The target was a disease resistance R13L4/SHOC-2-like LRR domain-containing protein from Oryzeae, possibly a single domain of it.

Target sequence: MEVLGKLPHLASLRLWKDSFQGEEIIFHFQQGLFPSLVMLELSDQDGLKSFTFMNGALPRLQSLYVENCIHVDNNGFSGMSFLTSLKEVMLKGDYNNKFMDNLRTQLTQNQNQPILKWAST

Starting minibinder sequence: SPDIDVTVVAEPDPDDPNYVIADITITVDGEDPLVPFWIKIKFSNGITDGDARVTEIIRDGNISIVFILITVILEDGNEKEKERIQEVELDN

Modelled complex:
Amino acid sequence: MEVLGKLPHLASLRLWKDSFQGEEIIFHFQQGLFPSLVMLELSDQDGLKSFTFMNGALPRLQSLYVENCIHVDNNGFSGMSFLTSLKEVMLKGDYNNKFMDNLRTQLTQNQNQPILKWAST
Amino acid sequence: SPDIDVTVVAEPDPDDPNYVIADITITVDGEDPLVPFWIKIKFSNGITDGDARVTEIIRDGNISIVFILITVILEDGNEKEKERIQEVELDN
Repeated sequence: MEVLGKLPHLASLRLWKDSFQGEEIIFHFQQGLFPSLVMLELSDQDGLKSFTFMNGALPRLQSLYVENCIHVDNNGFSGMSFLTSLKEVMLKGDYNNKFMDNLRTQLTQNQNQPILKWAST
Repeated sequence: SPDIDVTVVAEPDPDDPNYVIADITITVDGEDPLVPFWIKIKFSNGITDGDARVTEIIRDGNISIVFILITVILEDGNEKEKERIQEVELDN
């Protein structure tokens, strides 16, 4: 069987720590964004307050990895139920319980029933 | 071989002058959607102007590391720069 899908696709995206301190960052993922993306990693985003997924964004995203983004608002994740292919969320870092409870609630509303894994430092 | 292209634009948030909005578009030879994602970055002073550009892309096989420089001018006339680094991996 020939592989017809050998064309390059954006498979993973990692957003790394920048050099600024004290910024507040909001990520917003619009409908139709990154149709082939399977893995998204956010790492060391000290200023990250929230990230929002609109309906139809990241339709093939299976894995979300978030490392050391511990200042995100308690309701900072939005639209997690729209990630229709999501299988796993992995958090690394010391997130507070209110944030974790809100995230768990959103994931229970996701029809794909993604697994939440948490590795505190 | 197909490569990624990254474009970025930044301008002050019209609803809150303490923020800059940076719209980032990543494409692979036209296969990904053109709709950008955006980030919103707060500075301690109000922003009067903003700019952004890709300064470097380091390519190693199917992995690219993208350096983005965001520049703002604050109300006091000072210029601030912020560098963001993104790693992008393509399918084989």

All structures and binding outcomes here were predicted by computation, and none came from an assay.

## Candidate 1: position 43

Tyrosine in place of the binder's Phe43 was predicted to be harmless. The phenylalanine, in a loop, had no steady target contact, and the tyrosine only grazed the target's Glu23. The added hydroxyl apparently found little to do, and the starting design remained the parent.

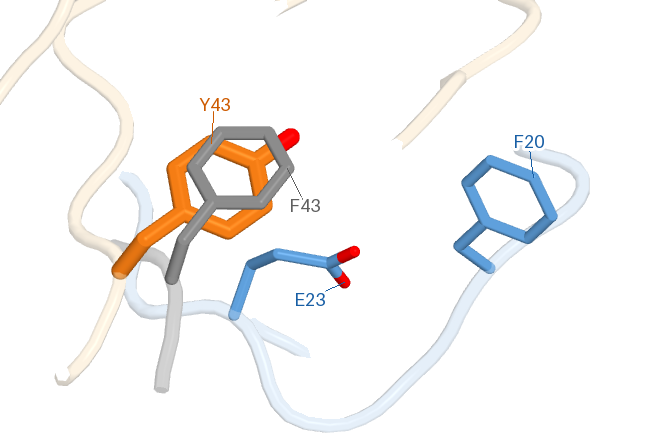
Tyrosine (orange) in place of the binder's Phe43 (gray), with the target's Phe20 and Glu23 (blue). Only one of the repeated predictions is pictured each time, with dashes for its possible hydrogen bonds; the description keeps to bonds found in a majority of the models.

## Candidate 2: position 84

With phenylalanine in place of Arg84, on the binder's sixth strand, predicted affinity was higher. The arginine had formed a salt bridge with the target's Asp18, hydrogen-bonded to Gln45 and rested against Phe27. The phenylalanine gave up the polar bonds and packed against the target's Phe20, Ile25 and Phe27. Covering this nonpolar patch was probably worth more than bonds for which water competes. This candidate became the parent.

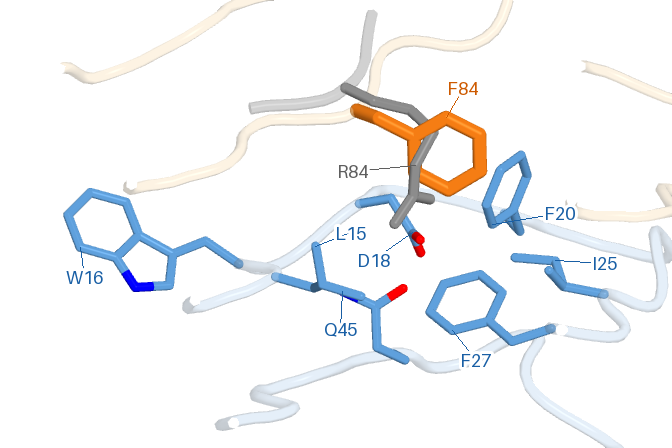
Phenylalanine in place of Arg84, with the target's Asp18, Phe20, Ile25, Phe27 and Gln45.

## Candidate 3: position 2

Histidine in place of the binder's Pro2 was computed to be strongly unfavorable. The proline had lain against the target's Pro8, whereas the variant could not be placed on the target with confidence. Proline's compact, rigid ring may have mattered, though that small contact hardly explained so large a loss. The proline stayed.

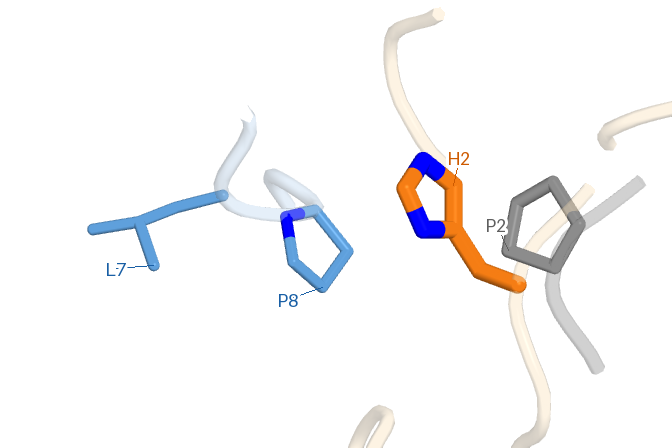
Histidine in place of Pro2, with the target's Leu7 and Pro8.

## Candidate 4: position 82

The candidate with glutamate in place of Lys82, on the sixth strand, ranked higher. The lysine had packed against the target's Phe20 and formed a salt bridge with its Glu23. The glutamate paired with the target's Lys17 instead, packed against Phe20 and Gln21, and hydrogen-bonded to the backbone of Gln21 and Gly22. A carboxylate can accept bonds from backbone amides, which probably suited this loop.

Nearby, the binder's Lys42 gained backbone pairing with the target's Glu23 and a salt bridge with Glu24, while the binder's Phe43 shifted its contact from Glu23 to Gly22. The change was carried forward.

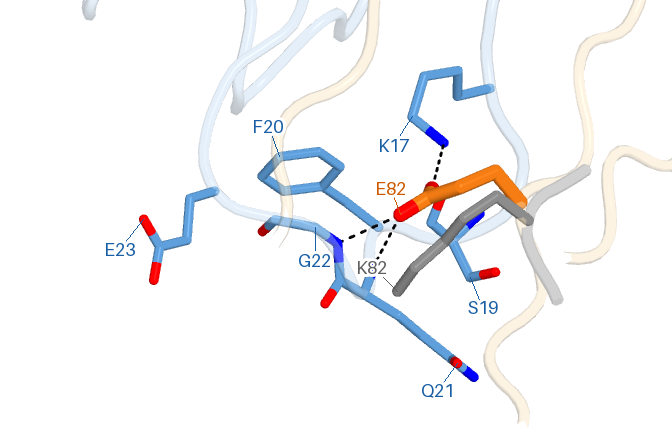
Glutamate in place of Lys82, with the target's Lys17, Phe20, Gln21, Gly22 and Glu23.

## Candidate 5: position 88

Isoleucine in place of Val88, farther along the same strand, left predicted affinity about level. Both branched, nonpolar side chains packed against the target's Leu10, and the extra carbon reached no new partner. The parent was retained.

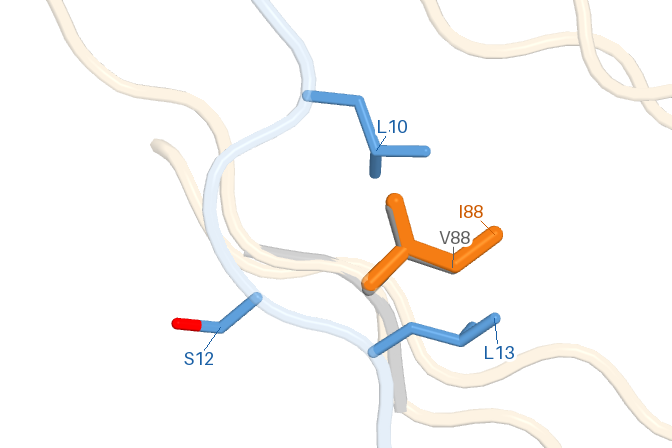
Isoleucine in place of Val88, with the target's Leu10, Ser12 and Leu13.

## Candidate 6: positions 36, 37, 38 and 89

This candidate combined tyrosine in place of Pro36, methionine in place of Phe37, threonine in place of Trp38 and valine in place of Glu89. It ranked far lower, and no reliable bound arrangement emerged.

In the parent, Pro36 had made a backbone hydrogen bond to the target's Gln30, and Phe37 had packed against Leu15, Leu33 and Phe34. The binder's Trp38 had paired backbones with the target's His28 and lain against His28 and Gln30, while its Glu89 had paired with Ala11 and Ser12. Losing aromatic packing could have contributed, but no single change could be blamed. All were discarded.

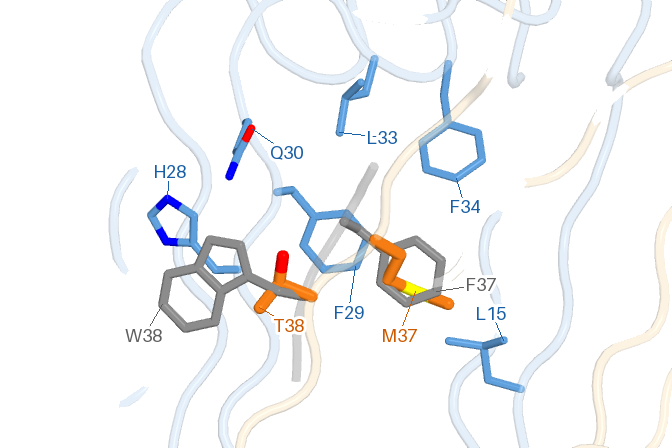
Methionine in place of Phe37 and threonine in place of Trp38, with the target's Leu15, His28, Gln30, Leu33 and Phe34.

## Candidate 7: position 85

Valine in place of Ile85, on the sixth strand, was computed to be neutral. Either residue paired backbones with the target's Trp16 and packed against it, so the extra carbon of isoleucine seemed dispensable. The binder's Asp91 gained a hydrogen bond to the backbone of the target's His9, without evident benefit. The parent stood.

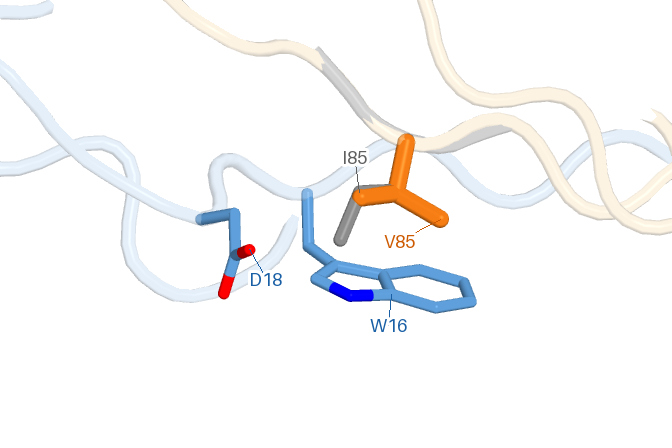
Valine in place of Ile85, with the target's Trp16 and Asp18.

## Candidate 8: position 31

Predicted affinity was lower with methionine in place of Glu31, in a binder loop. The glutamate had only brushed the target's Leu7 and Pro8, while the methionine packed against Leu7. That added contact did not account for the decline, though the loop may have preferred a charged residue facing water. The change was dropped.

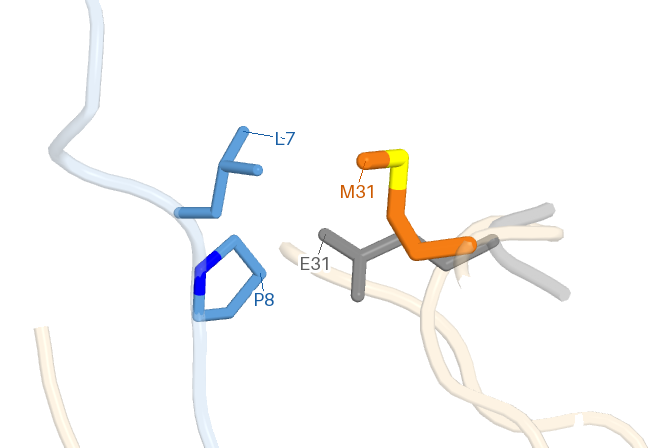
Methionine in place of Glu31, with the target's Leu7 and Pro8.

## Candidate 9: position 26

Leucine in place of Ile26, on the binder's second strand, was predicted to be harmful. Both isomers touched the target's Phe34, and the binder's Lys40 even gained packing against the target's Ile26, so the contacts offered no explanation. Isoleucine branches next to the backbone and generally favors strands, which may have mattered. It was kept.

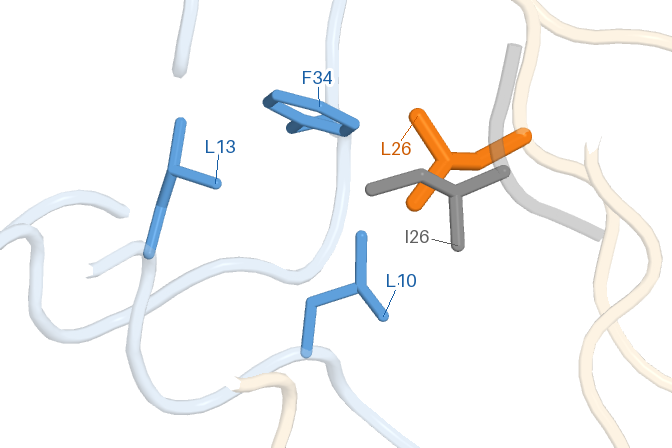
Leucine in place of the binder's Ile26, with the target's Leu10, Leu13 and Phe34.

## Candidate 10: position 90

Glutamine in place of Leu90, near the end of the sixth strand, ranked lower. The leucine had packed against the target's Pro8 and Leu10, but the glutamine merely skimmed His9, Leu10 and Ala11. A polar amide was presumably a poor match for that nonpolar surface. Elsewhere the binder's Glu89 gained a hydrogen bond to the target's Ser12, and its Val35 lost contact with Leu33. The parent was unchanged.

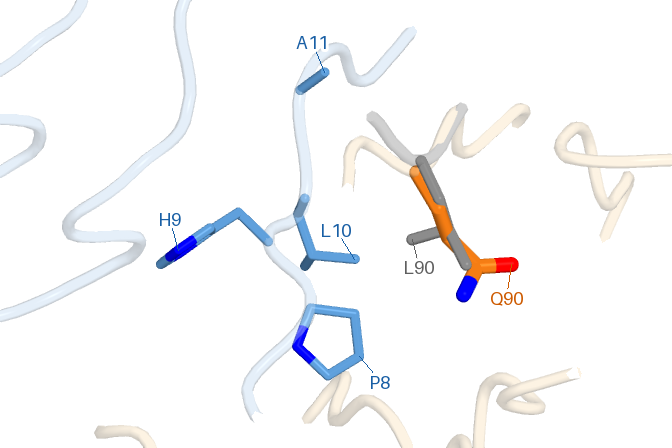
Glutamine in place of Leu90, with the target's Pro8, His9, Leu10 and Ala11.

## Candidate 11: position 36

Glutamate in place of Pro36, in the loop before the third strand, was predicted to be very harmful. The backbone hydrogen bond to the target's Gln30 disappeared, and the glutamate lay against Leu33 instead. The binder's Val35 and Phe37 both lost the target's Leu33, and its Ile26 lost Phe34. New contacts from the binder's Val35 to Phe34 and from its Glu89 to Ser12 did not compensate. The proline, which may have held the loop in shape, was retained.

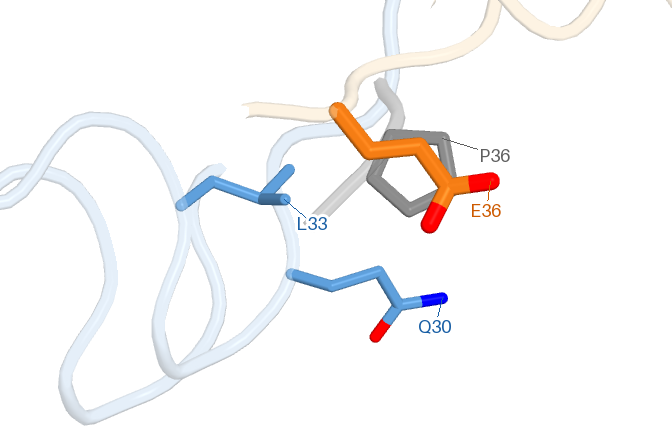
Glutamate in place of Pro36, with the target's Gln30 and Leu33.

## Candidate 12: position 36

With arginine in place of Pro36, predicted affinity was much lower. The arginine packed against the target's Phe34, but the bond to Gln30 went, as did the same packing by the binder's Ile26, Val35 and Phe37. Similar damage from opposite charges suggested that the cause was the loss of proline's backbone restraint. This change was also discarded.

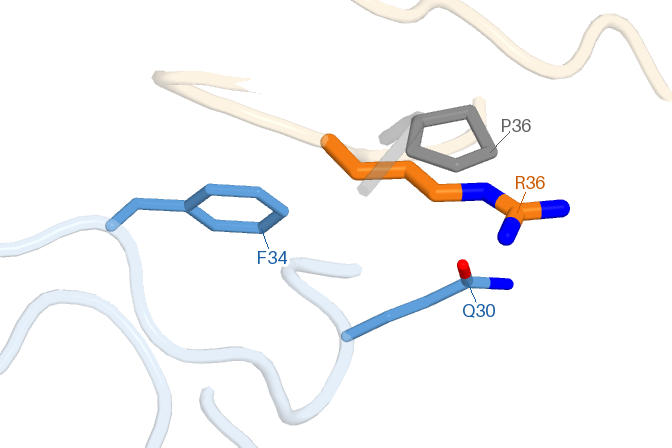
Arginine in place of Pro36, with the target's Gln30 and Phe34.

## Candidate 13: position 42

Glutamate in place of Lys42, on the third strand, was computed to be highly unfavorable. The lysine had paired backbones with the target's Glu23 and Glu24 and formed a salt bridge with Glu24. The variant had no dependable position on the target, plausibly because an acid beside these glutamates turned attraction into repulsion. The lysine stayed.

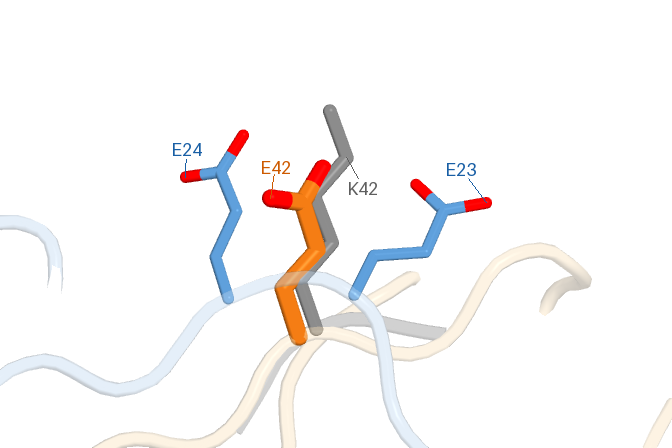
Glutamate in place of Lys42, with the variant laid onto the parent's pose beside the target's Glu23 and Glu24.

## Candidate 14: positions 3, 33, 86 and 88

This candidate combined asparagine in place of Asp3, aspartate in place of Pro33, methionine in place of Gln86 and isoleucine in place of Val88. It ranked higher and became the parent.

Binder loop positions 3 and 33 had no steady target contact before or after, and position 88 still packed against the target's Leu10. The glutamine at 86 had touched the target's Leu15, while the flexible, nonpolar methionine reached both Leu13 and Leu15. Elsewhere the binder's Glu31 gained contact with the target's Leu7, and its Leu90 and Asp91 with His9. Better coverage of the leucines was a plausible contributor, but only isoleucine 88 had been tried alone, to no clear effect, so the credit belonged to the set.

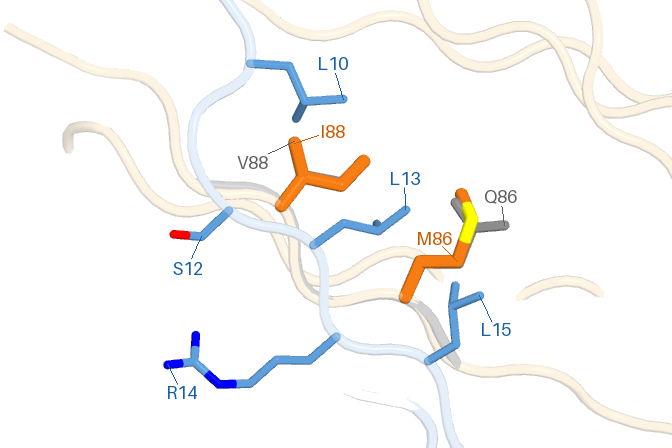
Methionine in place of Gln86 and isoleucine in place of Val88, with the target's Leu10, Leu13 and Leu15.

## Candidate 15: position 31

Aspartate in place of Glu31 was predicted to be helpful. The glutamate had packed against the target's Leu7, whereas the shorter acid made no steady contact. The binder's Ile41 and Ile85 gained packing against the target's Ile25 and Asp18, respectively, while its Ser44 lost hydrogen bonds to Glu23 and its Lys80 lost contact with Gln21.

These mixed shifts did not clearly explain the gain. Together with the methionine result, they suggested that reaching Leu7 mattered less than having a short, polar residue suited to the loop. The change was carried forward.

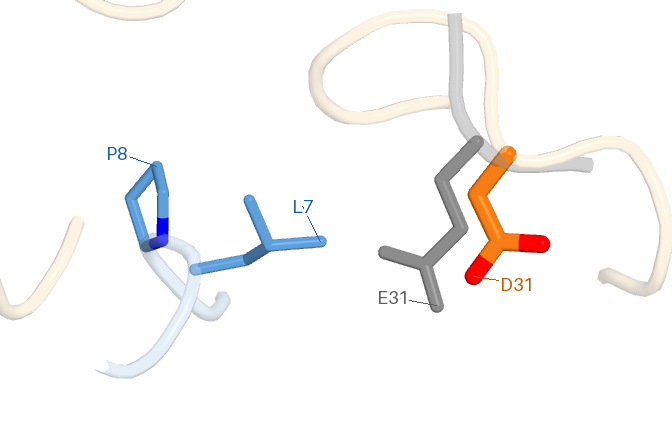
Aspartate in place of Glu31, with the target's Leu7 and Pro8.

## Candidate 16: position 38

Histidine in place of Trp38, on the third strand, ranked about level with the parent. The smaller ring kept the backbone pairing and packing with the target's His28 but lost Gln30, while the binder's Ser44 gained contact with the target's Glu23. The full bulk of tryptophan seemed unnecessary, but the change was not adopted.

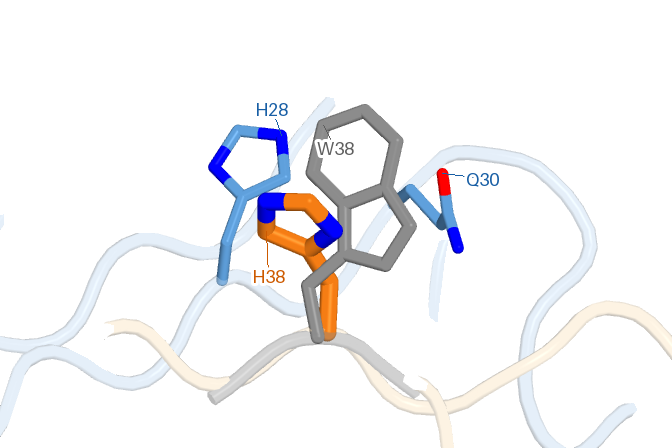
Histidine in place of Trp38, with the target's His28 and Gln30.

## Candidate 17: position 90

Glutamine in place of Leu90, tried on the current parent, was computed to be unfavorable. Leucine's packing against the target's Pro8 and His9 gave way to glancing contact with His9, Leu10 and Ala11. The binder's Ile26 traded the target's Phe34 for Leu13, its Val35 traded Gly32 and Leu33 for Phe29, and its Pro36 paired backbones with Gln30. A decline in both backgrounds supported a preference for a nonpolar side chain, and the leucine stayed.

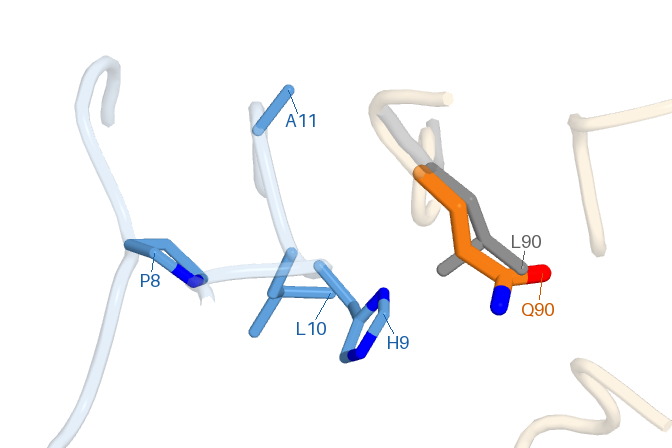
Glutamine in place of Leu90, with the target's Pro8, His9, Leu10 and Ala11.

## Candidate 18: position 35

Predicted affinity was far lower with isoleucine in place of Val35. This loop valine had packed against the target's Gln30, Gly32 and Leu33, and the isoleucine kept Gly32 and Leu33 only. The binder's Phe37 lost the target's Phe27, although its Leu90 gained Leu10. The extra carbon may have crowded a snug site and displaced the adjoining strand, but the contacts only partly explained so large a drop. The parent was kept.

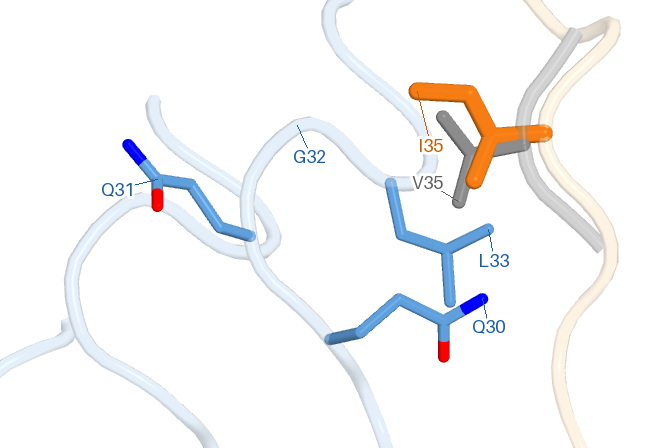
Isoleucine in place of Val35, with the target's Gln30, Gly32 and Leu33.

## The final design and the target's preferences

The best design overall was candidate 15, which ranked far higher than the start and had a confidently predicted interface. It carried the new residues Asn3, Asp31, Asp33, Glu82, Phe84, Met86 and Ile88.

Final sequence: SPNIDVTVVAEPDPDDPNYVIADITITVDGDDDLVPFWIKIKFSNGITDGDARVTEIIRDGNISIVFILITVILEDGNEKEEEFIMEIELDN

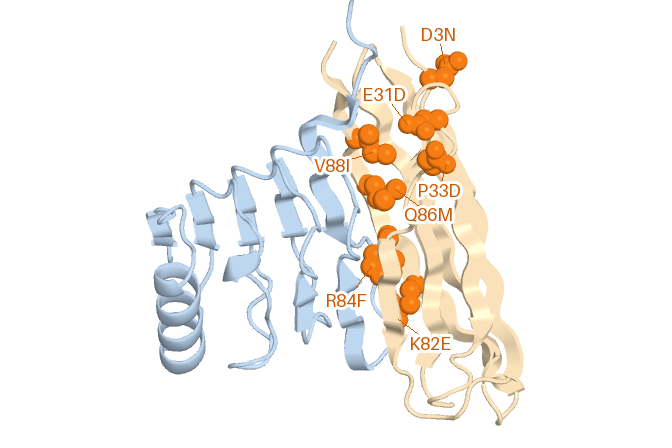
The final complex, with the target in pale blue, the binder in pale orange and the side chains that differ from the start as orange spheres.

The predictions favored a binder that paired backbones with the target along two strands: binder positions 38 to 42 against the target's Glu23 to His28, and positions 83 to 91 against its His9 to Asp18. Nonpolar side chains accompanied this pairing. Phenylalanine at 84 covered the target's Ile25 and Phe27, phenylalanine at 37 lay among Leu15, Phe27, Phe29 and Leu33, and leucine at 90 met Pro8. Methionine at 86 fitted against the target's Leu13 and Leu15, though its own contribution was never isolated.

The favored charges were an acid at binder position 82, near the target's Lys17 and the backbone of Gln21 and Gly22, and lysine at 42, beside Glu23 and Glu24. Shape appeared to matter at the binder's Pro2, Ile26, Val35 and Pro36, and a short acid suited position 31. Positions 38, 43, 85 and 88 tolerated similar side chains.

The predictions argued against an acid at binder position 42, glutamine at 90, methionine at 31, leucine at 26, extra bulk at 35 and the loss of proline at 2 or 36.